Our target was the polyketide cyclase / dehydrase and lipid transport protein from Rhodobacterales.

Target sequence: MKFASKEDIAAPIDAVFTMLADFDSFERAAMRRGAEVQRTDNLRAPGPGMSWNARFMLRGRERRISVVLSTYDPPNQMVFTGGSPGLEAEMVIDLVALSRQRTRMSVSLKLSPKTLSARLMVQSLKLARSNLNRKFHLRVADYATDIEDRYSQTA

Starting minibinder: DITEEDLDEFLEILKKDLSKKEAIEAFEKIVGDSEENNFIGAGIYKFYKKFGGDIKKVKKFLKAFEDLI

This is the structural model for those sequences.
Amino acid sequence: MKFASKEDIAAPIDAVFTMLADFDSFERAAMRRGAEVQRTDNLRAPGPGMSWNARFMLRGRERRISVVLSTYDPPNQMVFTGGSPGLEAEMVIDLVALSRQRTRMSVSLKLSPKTLSARLMVQSLKLARSNLNRKFHLRVADYATDIEDRYSQTA
Amino acid sequence: DITEEDLDEFLEILKKDLSKKEAIEAFEKIVGDSEENNFIGAGIYKFYKKFGGDIKKVKKFLKAFEDLI
Repeated sequence: MKFASKEDIAAPIDAVFTMLADFDSFERAAMRRGAEVQRTDNLRAPGPGMSWNARFMLRGRERRISVVLSTYDPPNQMVFTGGSPGLEAEMVIDLVALSRQRTRMSVSLKLSPKTLSARLMVQSLKLARSNLNRKFHLRVADYATDIEDRYSQTA
Repeated sequence: DITEEDLDEFLEILKKDLSKKEAIEAFEKIVGDSEENNFIGAGIYKFYKKFGGDIKKVKKFLKAFEDLI
């Protein structure tokens, strides 16, 4: 099951990538929303193998996921892989310079179930696909707007 | 975790022409009462109706991890 969205951002590609690669800010934002997030690697700089464990509440049940930065290609791409034992997830963030001051951000999320329970869950999610697609697009648009606003305040 | 036997038992019960509420309750009796199982049971019920009660098609679709659409 795959979700995808594209947003155009009024900022240079290097600035967009720098803001997306601000993992400390994403970690703090997740913790403000009630998640527990811990780094699980010993890397001193961003790169493949950066990893996190996260715990959060979803629909009254604690969820635990792991995430690994599997591709780090500034300023063009990041790939995150992870999930839970029964459900794998892959997030791809692609950046393309449309001009010196405009960037297209493409975000995709792929869910790959590995157990019968996860298969049933994913197939059940397909019944709400249009609503989930809408929520995904709104979230990606919110990130794009935040990046654009932060850039305009520093430029 | 939900087994194939649990799924088969539920699909046999669905042959009784249940309401959505009755179907979800029956599923939760088989696999446990939780918000996740409520959502899964509702999903299986909807696919059962969509496929006209064809259990083989329902099982194939629900297990189609390898049958990515």

Every structure and binding effect here was predicted by computation, and none was measured.

## Candidate 1: position 66

We began with E to K at position 66 of the binder, and the model suggested lower affinity than for the starting design, our first reference. This reversed a charge in the binder's C-terminal loop. Neither version could be placed reliably on the target, so no contact explained the drop, and E66 stayed.

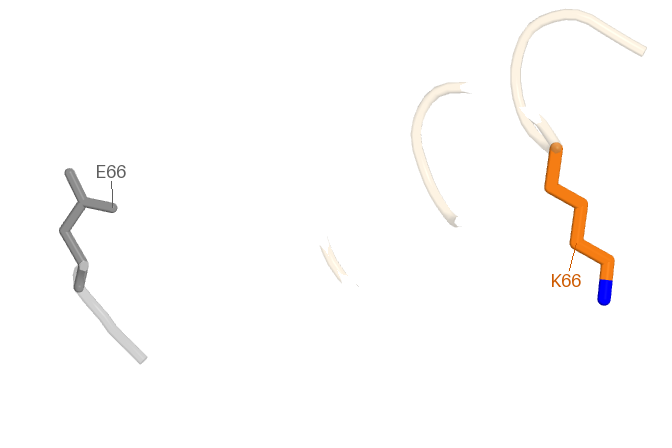
E to K at position 66, with the old binder laid onto the new pose, the old side chain gray and the new one orange; target residues, blue in close-ups, were too distant to draw. Throughout, dashed lines are the polar contacts of just the one model drawn; the text counts only contacts that most of the models share.

## Candidate 2: positions 62 and 64

With L to K at position 62 and A to L at position 64, the binder was predicted to bind less strongly than the reference. Its fourth helix gained a charge, and the following loop a larger hydrophobic group. There was still no dependable pose to interpret, and neither change was kept.

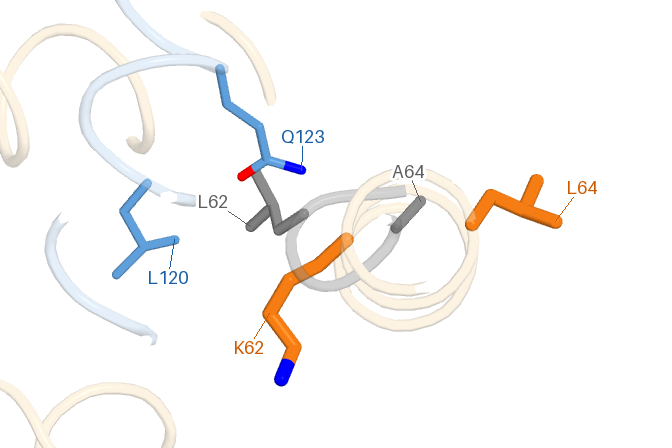
L to K at position 62 and A to L at position 64, with target L120 and Q123.

## Candidate 3: position 65

Next came F to N at position 65, and predicted affinity improved greatly. The binder now had a well-defined pose, in which this loop asparagine hydrogen-bonded to target R119. An amide can accept a hydrogen bond from arginine, which may be why it suited the site better than a bulky ring. This became the reference.

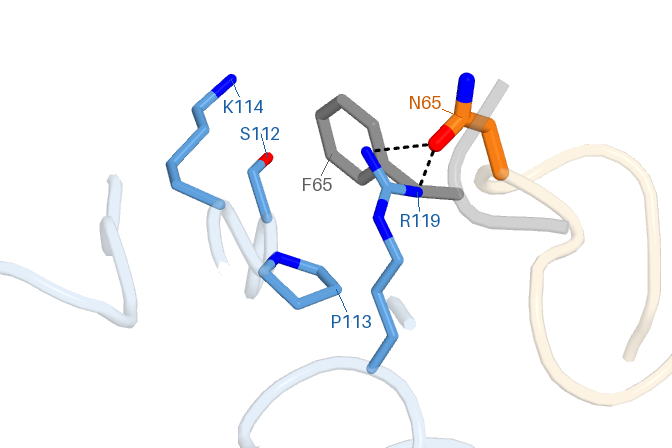
F to N at position 65, with target S112, P113, K114 and R119.

## Candidate 4: position 69

For I to V at position 69, the model left affinity about where it was. The binder's last residue had rested against target R129, whereas the shorter valine found no lasting partner. Elsewhere, binder D67 gained a salt bridge to target K126, and binder I40 lost its packing against target L120. Perhaps these shifts cancelled out. The reference stood.

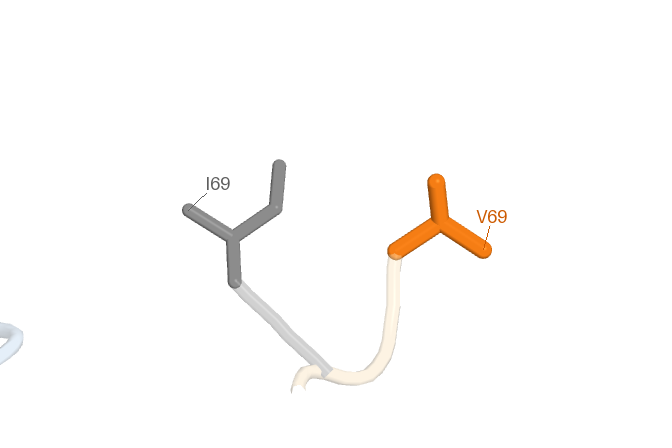
I to V at position 69, with the old binder laid onto the new pose and no target residue near enough to draw.

## Candidate 5: position 62

The variant with L to F at position 62 seemed, in the prediction, to bind about as strongly as the reference. From the fourth helix, leucine had leaned on target L120; phenylalanine did so too and also reached target Q123. Either hydrophobic side chain apparently served, and leucine remained.

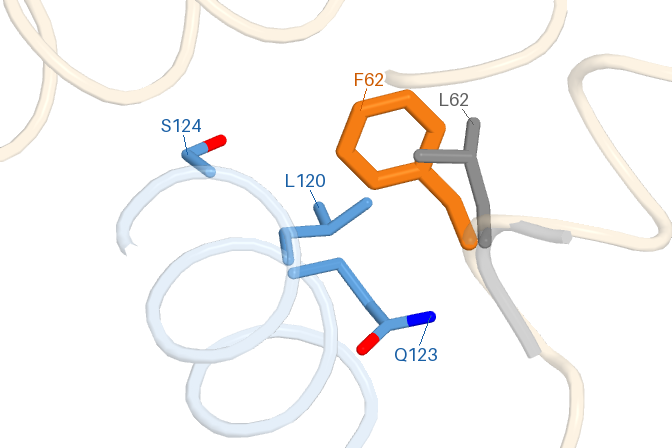
L to F at position 62, with target L120, Q123 and S124.

## Candidate 6: position 3

Then came T to A at position 3, and computed affinity fell sharply. This threonine in the N-terminal loop had only grazed target L116, yet with alanine the binder had no reliable placement. So faint a contact did not explain so large a loss. Threonine was retained.

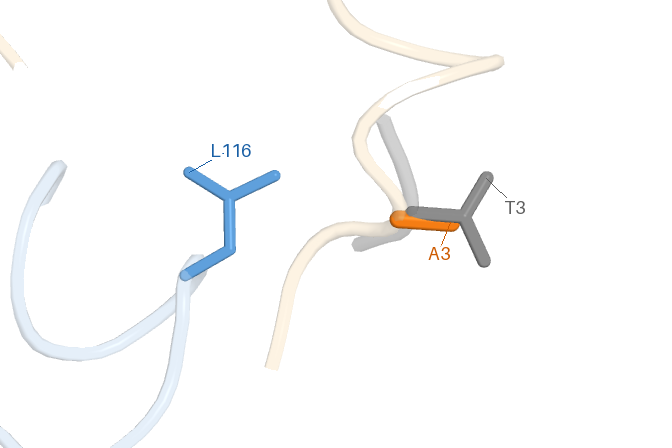
T to A at position 3, with the variant laid onto the earlier design's pose beside target L116.

## Candidate 7: positions 43 and 46

The model suggested that G to N at position 43, together with K to M at position 46, left affinity far lower. In the binder's third helix, G43 had brushed target S124 and L127, while K46 lay against target L127. Afterwards the pose was uncertain. Asparagine may have crowded a close approach, but we could not separate the changes, and both were dropped.

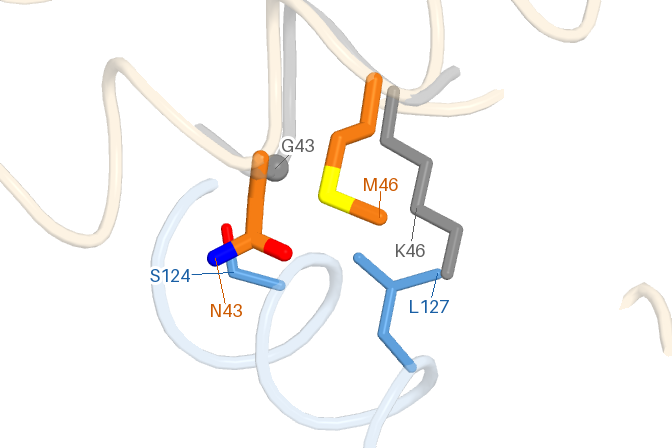
G to N at position 43 and K to M at position 46, with target S124 and L127.

## Candidate 8: position 40

With I to Y at position 40, the binder was expected to bind much less strongly than the reference. This third-helix isoleucine had nestled against target L120 and M121, a hydrophobic patch on a helix. Tyrosine gave no trustworthy pose, plausibly because its long ring and polar tip fitted that patch poorly. I40 stayed.

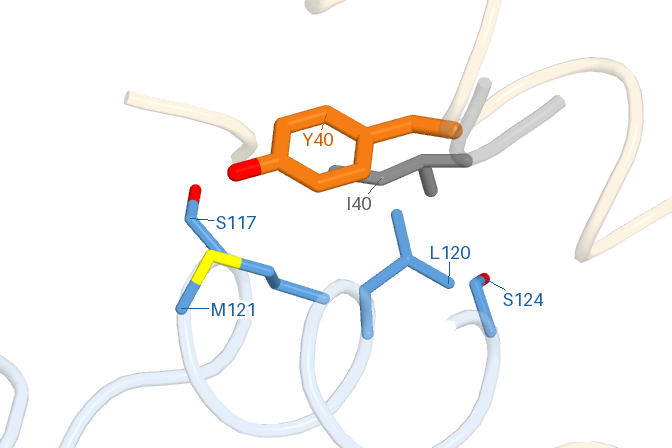
I to Y at position 40, with target S117, L120, M121 and S124.

## Candidate 9: position 36

That brought us to E to D at position 36, where predicted affinity improved. From the third helix, glutamate had formed salt bridges with target R61 and R63 and touched target M121. Aspartate kept the R63 bridge and the M121 packing but let go of R61. The contacts alone did not explain the gain, though a shorter acid may lose less freedom on binding. D36 was carried forward.

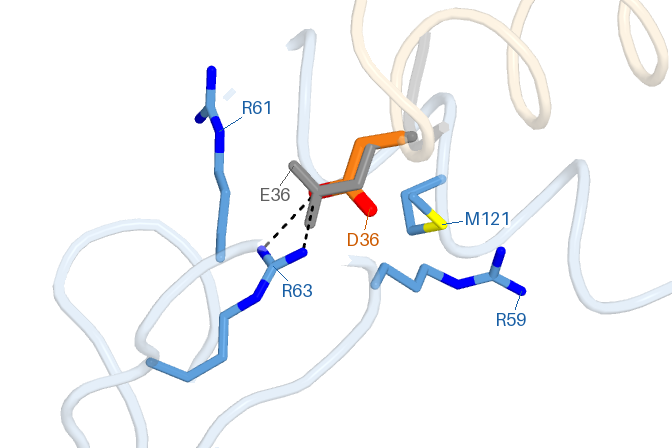
E to D at position 36, with target R59, R61, R63 and M121.

## Candidate 10: positions 36 and 66

For D to A at position 36 with E to I at position 66, the model indicated far lower affinity. Alanine lost the salt bridge to target R63 and only skimmed that residue and target M121. In the loop, position 66 traded a hydrogen bond to the backbone of target M1 for packing against target M1, P113 and V122. Binder D1 also gained a hydrogen bond to the backbone of target S117. The lost charge pair may have outweighed these additions, although either change could have been responsible. Neither was kept.

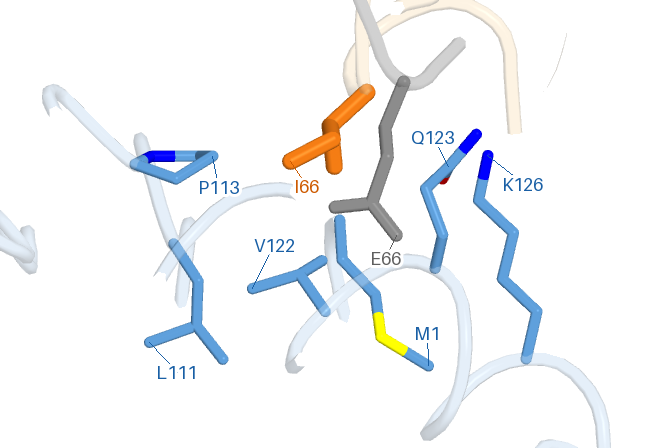
E to I at position 66, with target residues including M1, P113 and V122.

## Candidate 11: positions 47 and 64

The variant with F to Y at position 47 and A to S at position 64 appeared, as modelled, to bind more strongly than the reference. In the third helix, tyrosine preserved the ring's packing against target Q123 and L127 and added a hydrogen bond to the Q123 backbone, something its hydroxyl makes possible.

In the loop, position 64 went from light contact with target R119 and Q123 to bonding R119 through its own backbone. The backbones of binder N65 and E66 gained hydrogen bonds to target K126 and Q123, respectively. The pair may have seated the loop better, and both entered the reference.

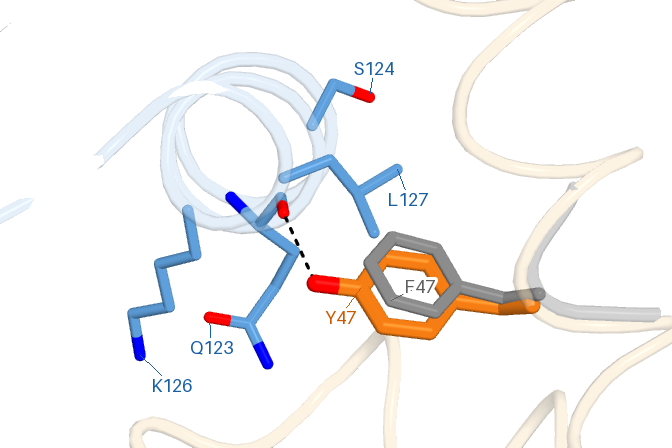
F to Y at position 47, with target Q123, S124, K126 and L127.

## Candidate 12: positions 7 and 65

Next were L to E at position 7 and N to M at position 65, and predicted affinity worsened greatly. L7, in the first helix, had lightly touched target L120, and the backbone of N65 had hydrogen-bonded to target K126. The variant had no settled pose. A charge near a hydrophobic surface, a reshaped loop, or both could have been the cause. The reference stood.

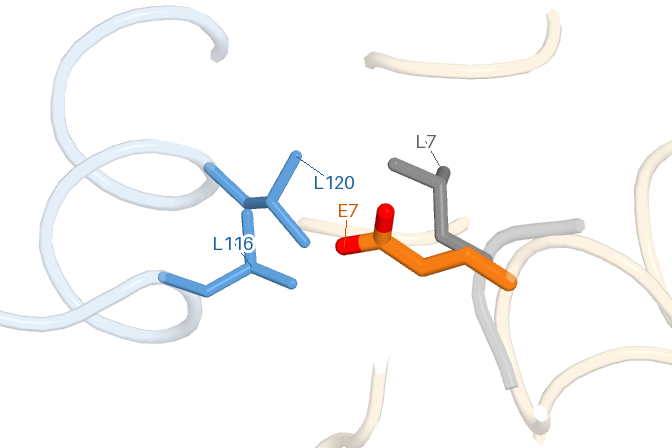
L to E at position 7, with the variant laid onto the earlier design's pose beside target L116 and L120.

## Candidate 13: position 50

The model suggested that K to F at position 50 left affinity essentially unchanged. This third-helix lysine had just reached target L127, and phenylalanine made no persistent contact. The position probably lay too near the edge of the interface for a ring to help, and K50 remained.

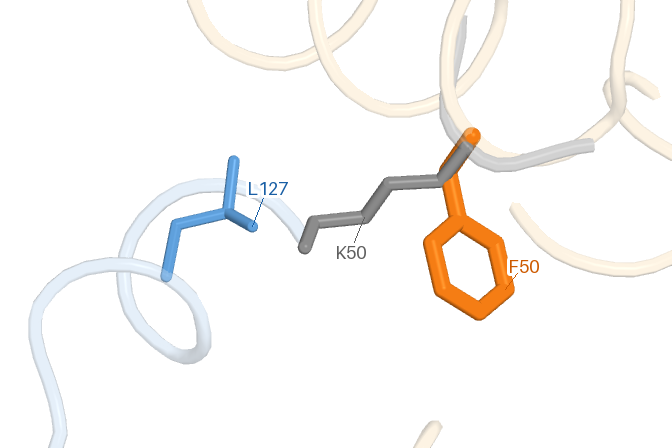
K to F at position 50, with target L127.

## Candidate 14: positions 39 and 69

With F to I at position 39 and I to N at position 69, the binder was predicted to bind more strongly than the reference. In the third helix, phenylalanine had covered target M121, S124 and L125, while isoleucine met only M121. Position 69 had no stable partner before or after. The contacts offered no clear reason, though a compact residue at 39 or a polar one at the chain's end might have helped. Both were carried forward.

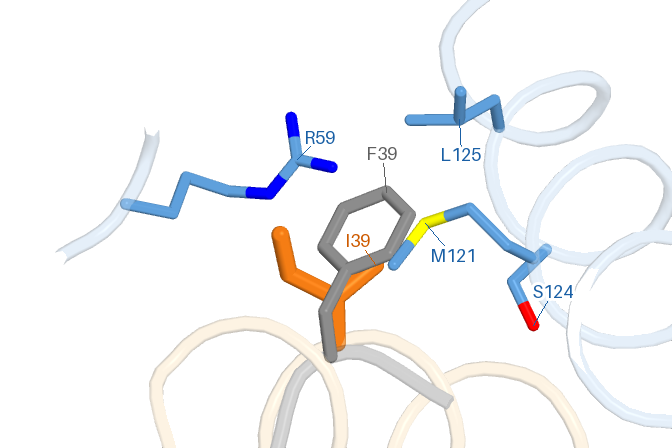
F to I at position 39, with target R59, M121, S124 and L125.

## Candidate 15: positions 1 and 43

Then we had D to S at position 1 and G to A at position 43, and computed affinity held about steady. The binder's first residue brushed target S117 either way. Alanine settled against target S124, where glycine had skimmed target S124 and L127. There was apparently room for a methyl group, but neither change was adopted.

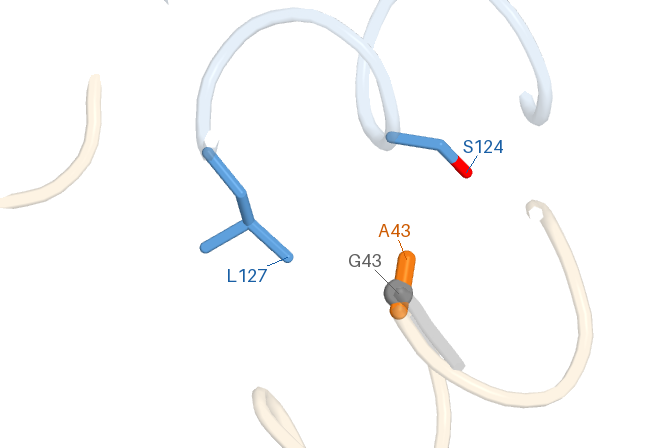
G to A at position 43, with target S124 and L127.

## Candidate 16: position 47

For Y to L at position 47, the model put affinity lower than before. Leucine still met target L127 but lost both the packing against target Q123 and the hydrogen bond to its backbone. New contact between binder L68 and target L127 apparently did not compensate. This suggested that tyrosine's reach, its hydroxyl or both mattered, and Y47 stayed.

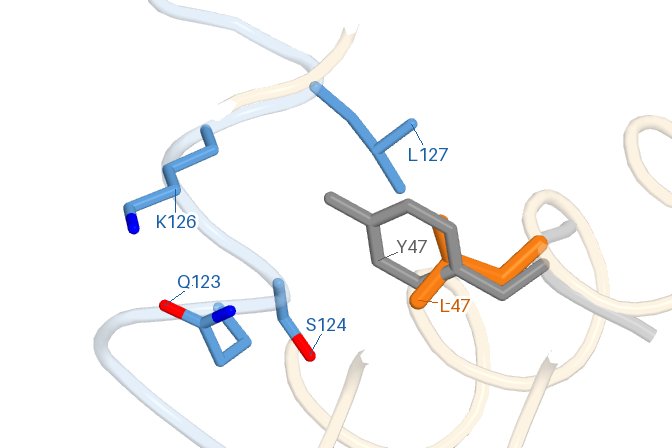
Y to L at position 47, with target Q123, S124, K126 and L127.

## Candidate 17: positions 7 and 66

The variant with L to K at position 7 and E to D at position 66 seemed, in the prediction, to bind less strongly than the reference. L7 by now sat against target L120, a contact that lysine lost. The backbone of E66 had hydrogen-bonded to target Q123 and K126, whereas aspartate only grazed them. Binder E4 gained packing against target L116. Either loss could have explained the decline, and both changes were dropped.

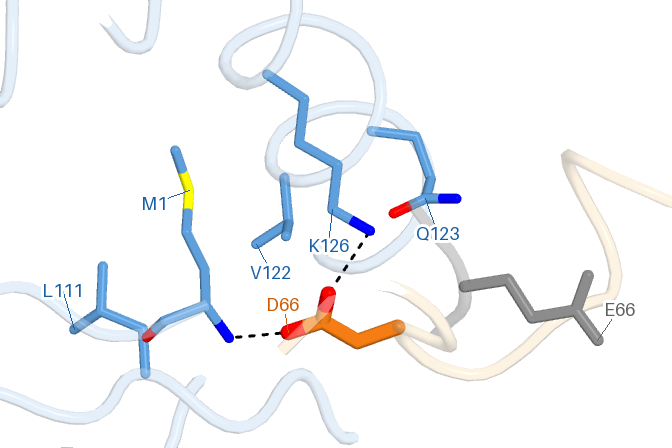
E to D at position 66, with target M1, L111, V122, Q123 and K126.

## Candidate 18: position 39

Next came I to W at position 39, and predicted affinity worsened. Isoleucine had rested on target M121, while tryptophan lay against target A128 instead. Its large ring may not have fitted the spot beside M121 that isoleucine and phenylalanine had both reached. I39 remained.

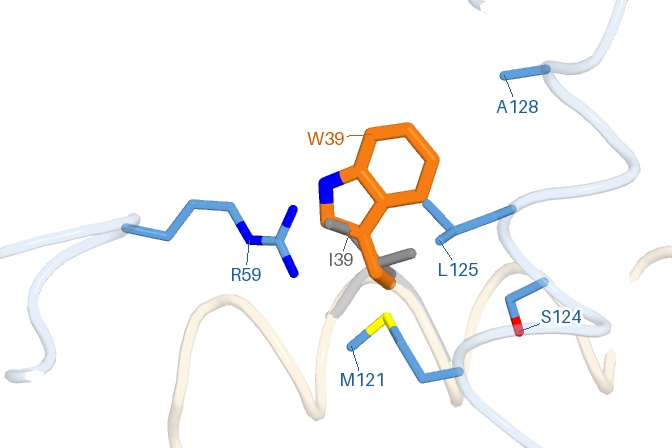
I to W at position 39, with target R59, M121, S124, L125 and A128.

## The design and its interface

The best design overall was candidate 14, predicted to bind far better than the start. It differed by carrying D36, I39, Y47, S64, N65 and N69.

Final sequence: DITEEDLDEFLEILKKDLSKKEAIEAFEKIVGDSEDNNIIGAGIYKYYKKFGGDIKKVKKFLKSNEDLN

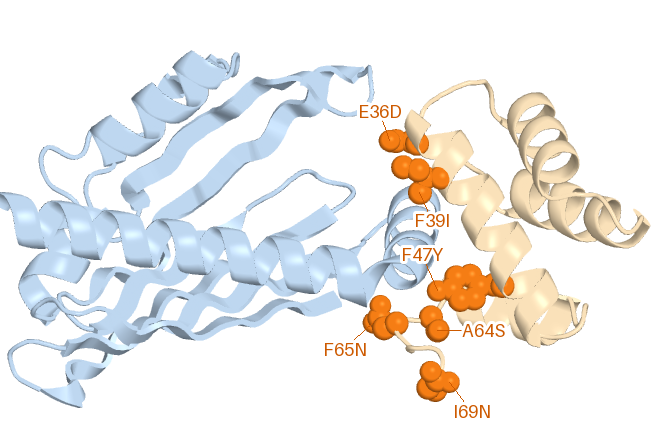
The whole final complex, with the target pale blue, the binder pale orange and the side chains that differed from the start as orange spheres.

So what did this target want from a binder? First, the predictions favored hydrophobic side chains of moderate size around target L120 and M121, supplied by binder I2, L7, I39, I40 and L62. Position 62 tolerated phenylalanine, but tyrosine at 40 and tryptophan at 39 were disfavored. Further along, they favored tyrosine at 47, which joined binder K46 against target L127 and hydrogen-bonded to the backbone of target Q123.

Second, they favored a short acid at position 36. In the final model, D36 formed salt bridges with target R59 and R63, while binder E35 lay against R59 and bonded to the backbone of target G60.

Third, they favored a polar C-terminal loop along target R119, Q123 and K126. Asparagine at 65 gave the largest predicted gain traceable to a single change. Backbone hydrogen bonds from binder residues 61 and 64 to 66 supported this region, as did a salt bridge from binder D67 to target K126.

Finally, the predictions favored keeping threonine at 3. They also argued against a charge at 7, asparagine in place of glycine or alanine at 43, and replacing E66, though more tentatively, since those changes came in pairs or lacked a reliable pose.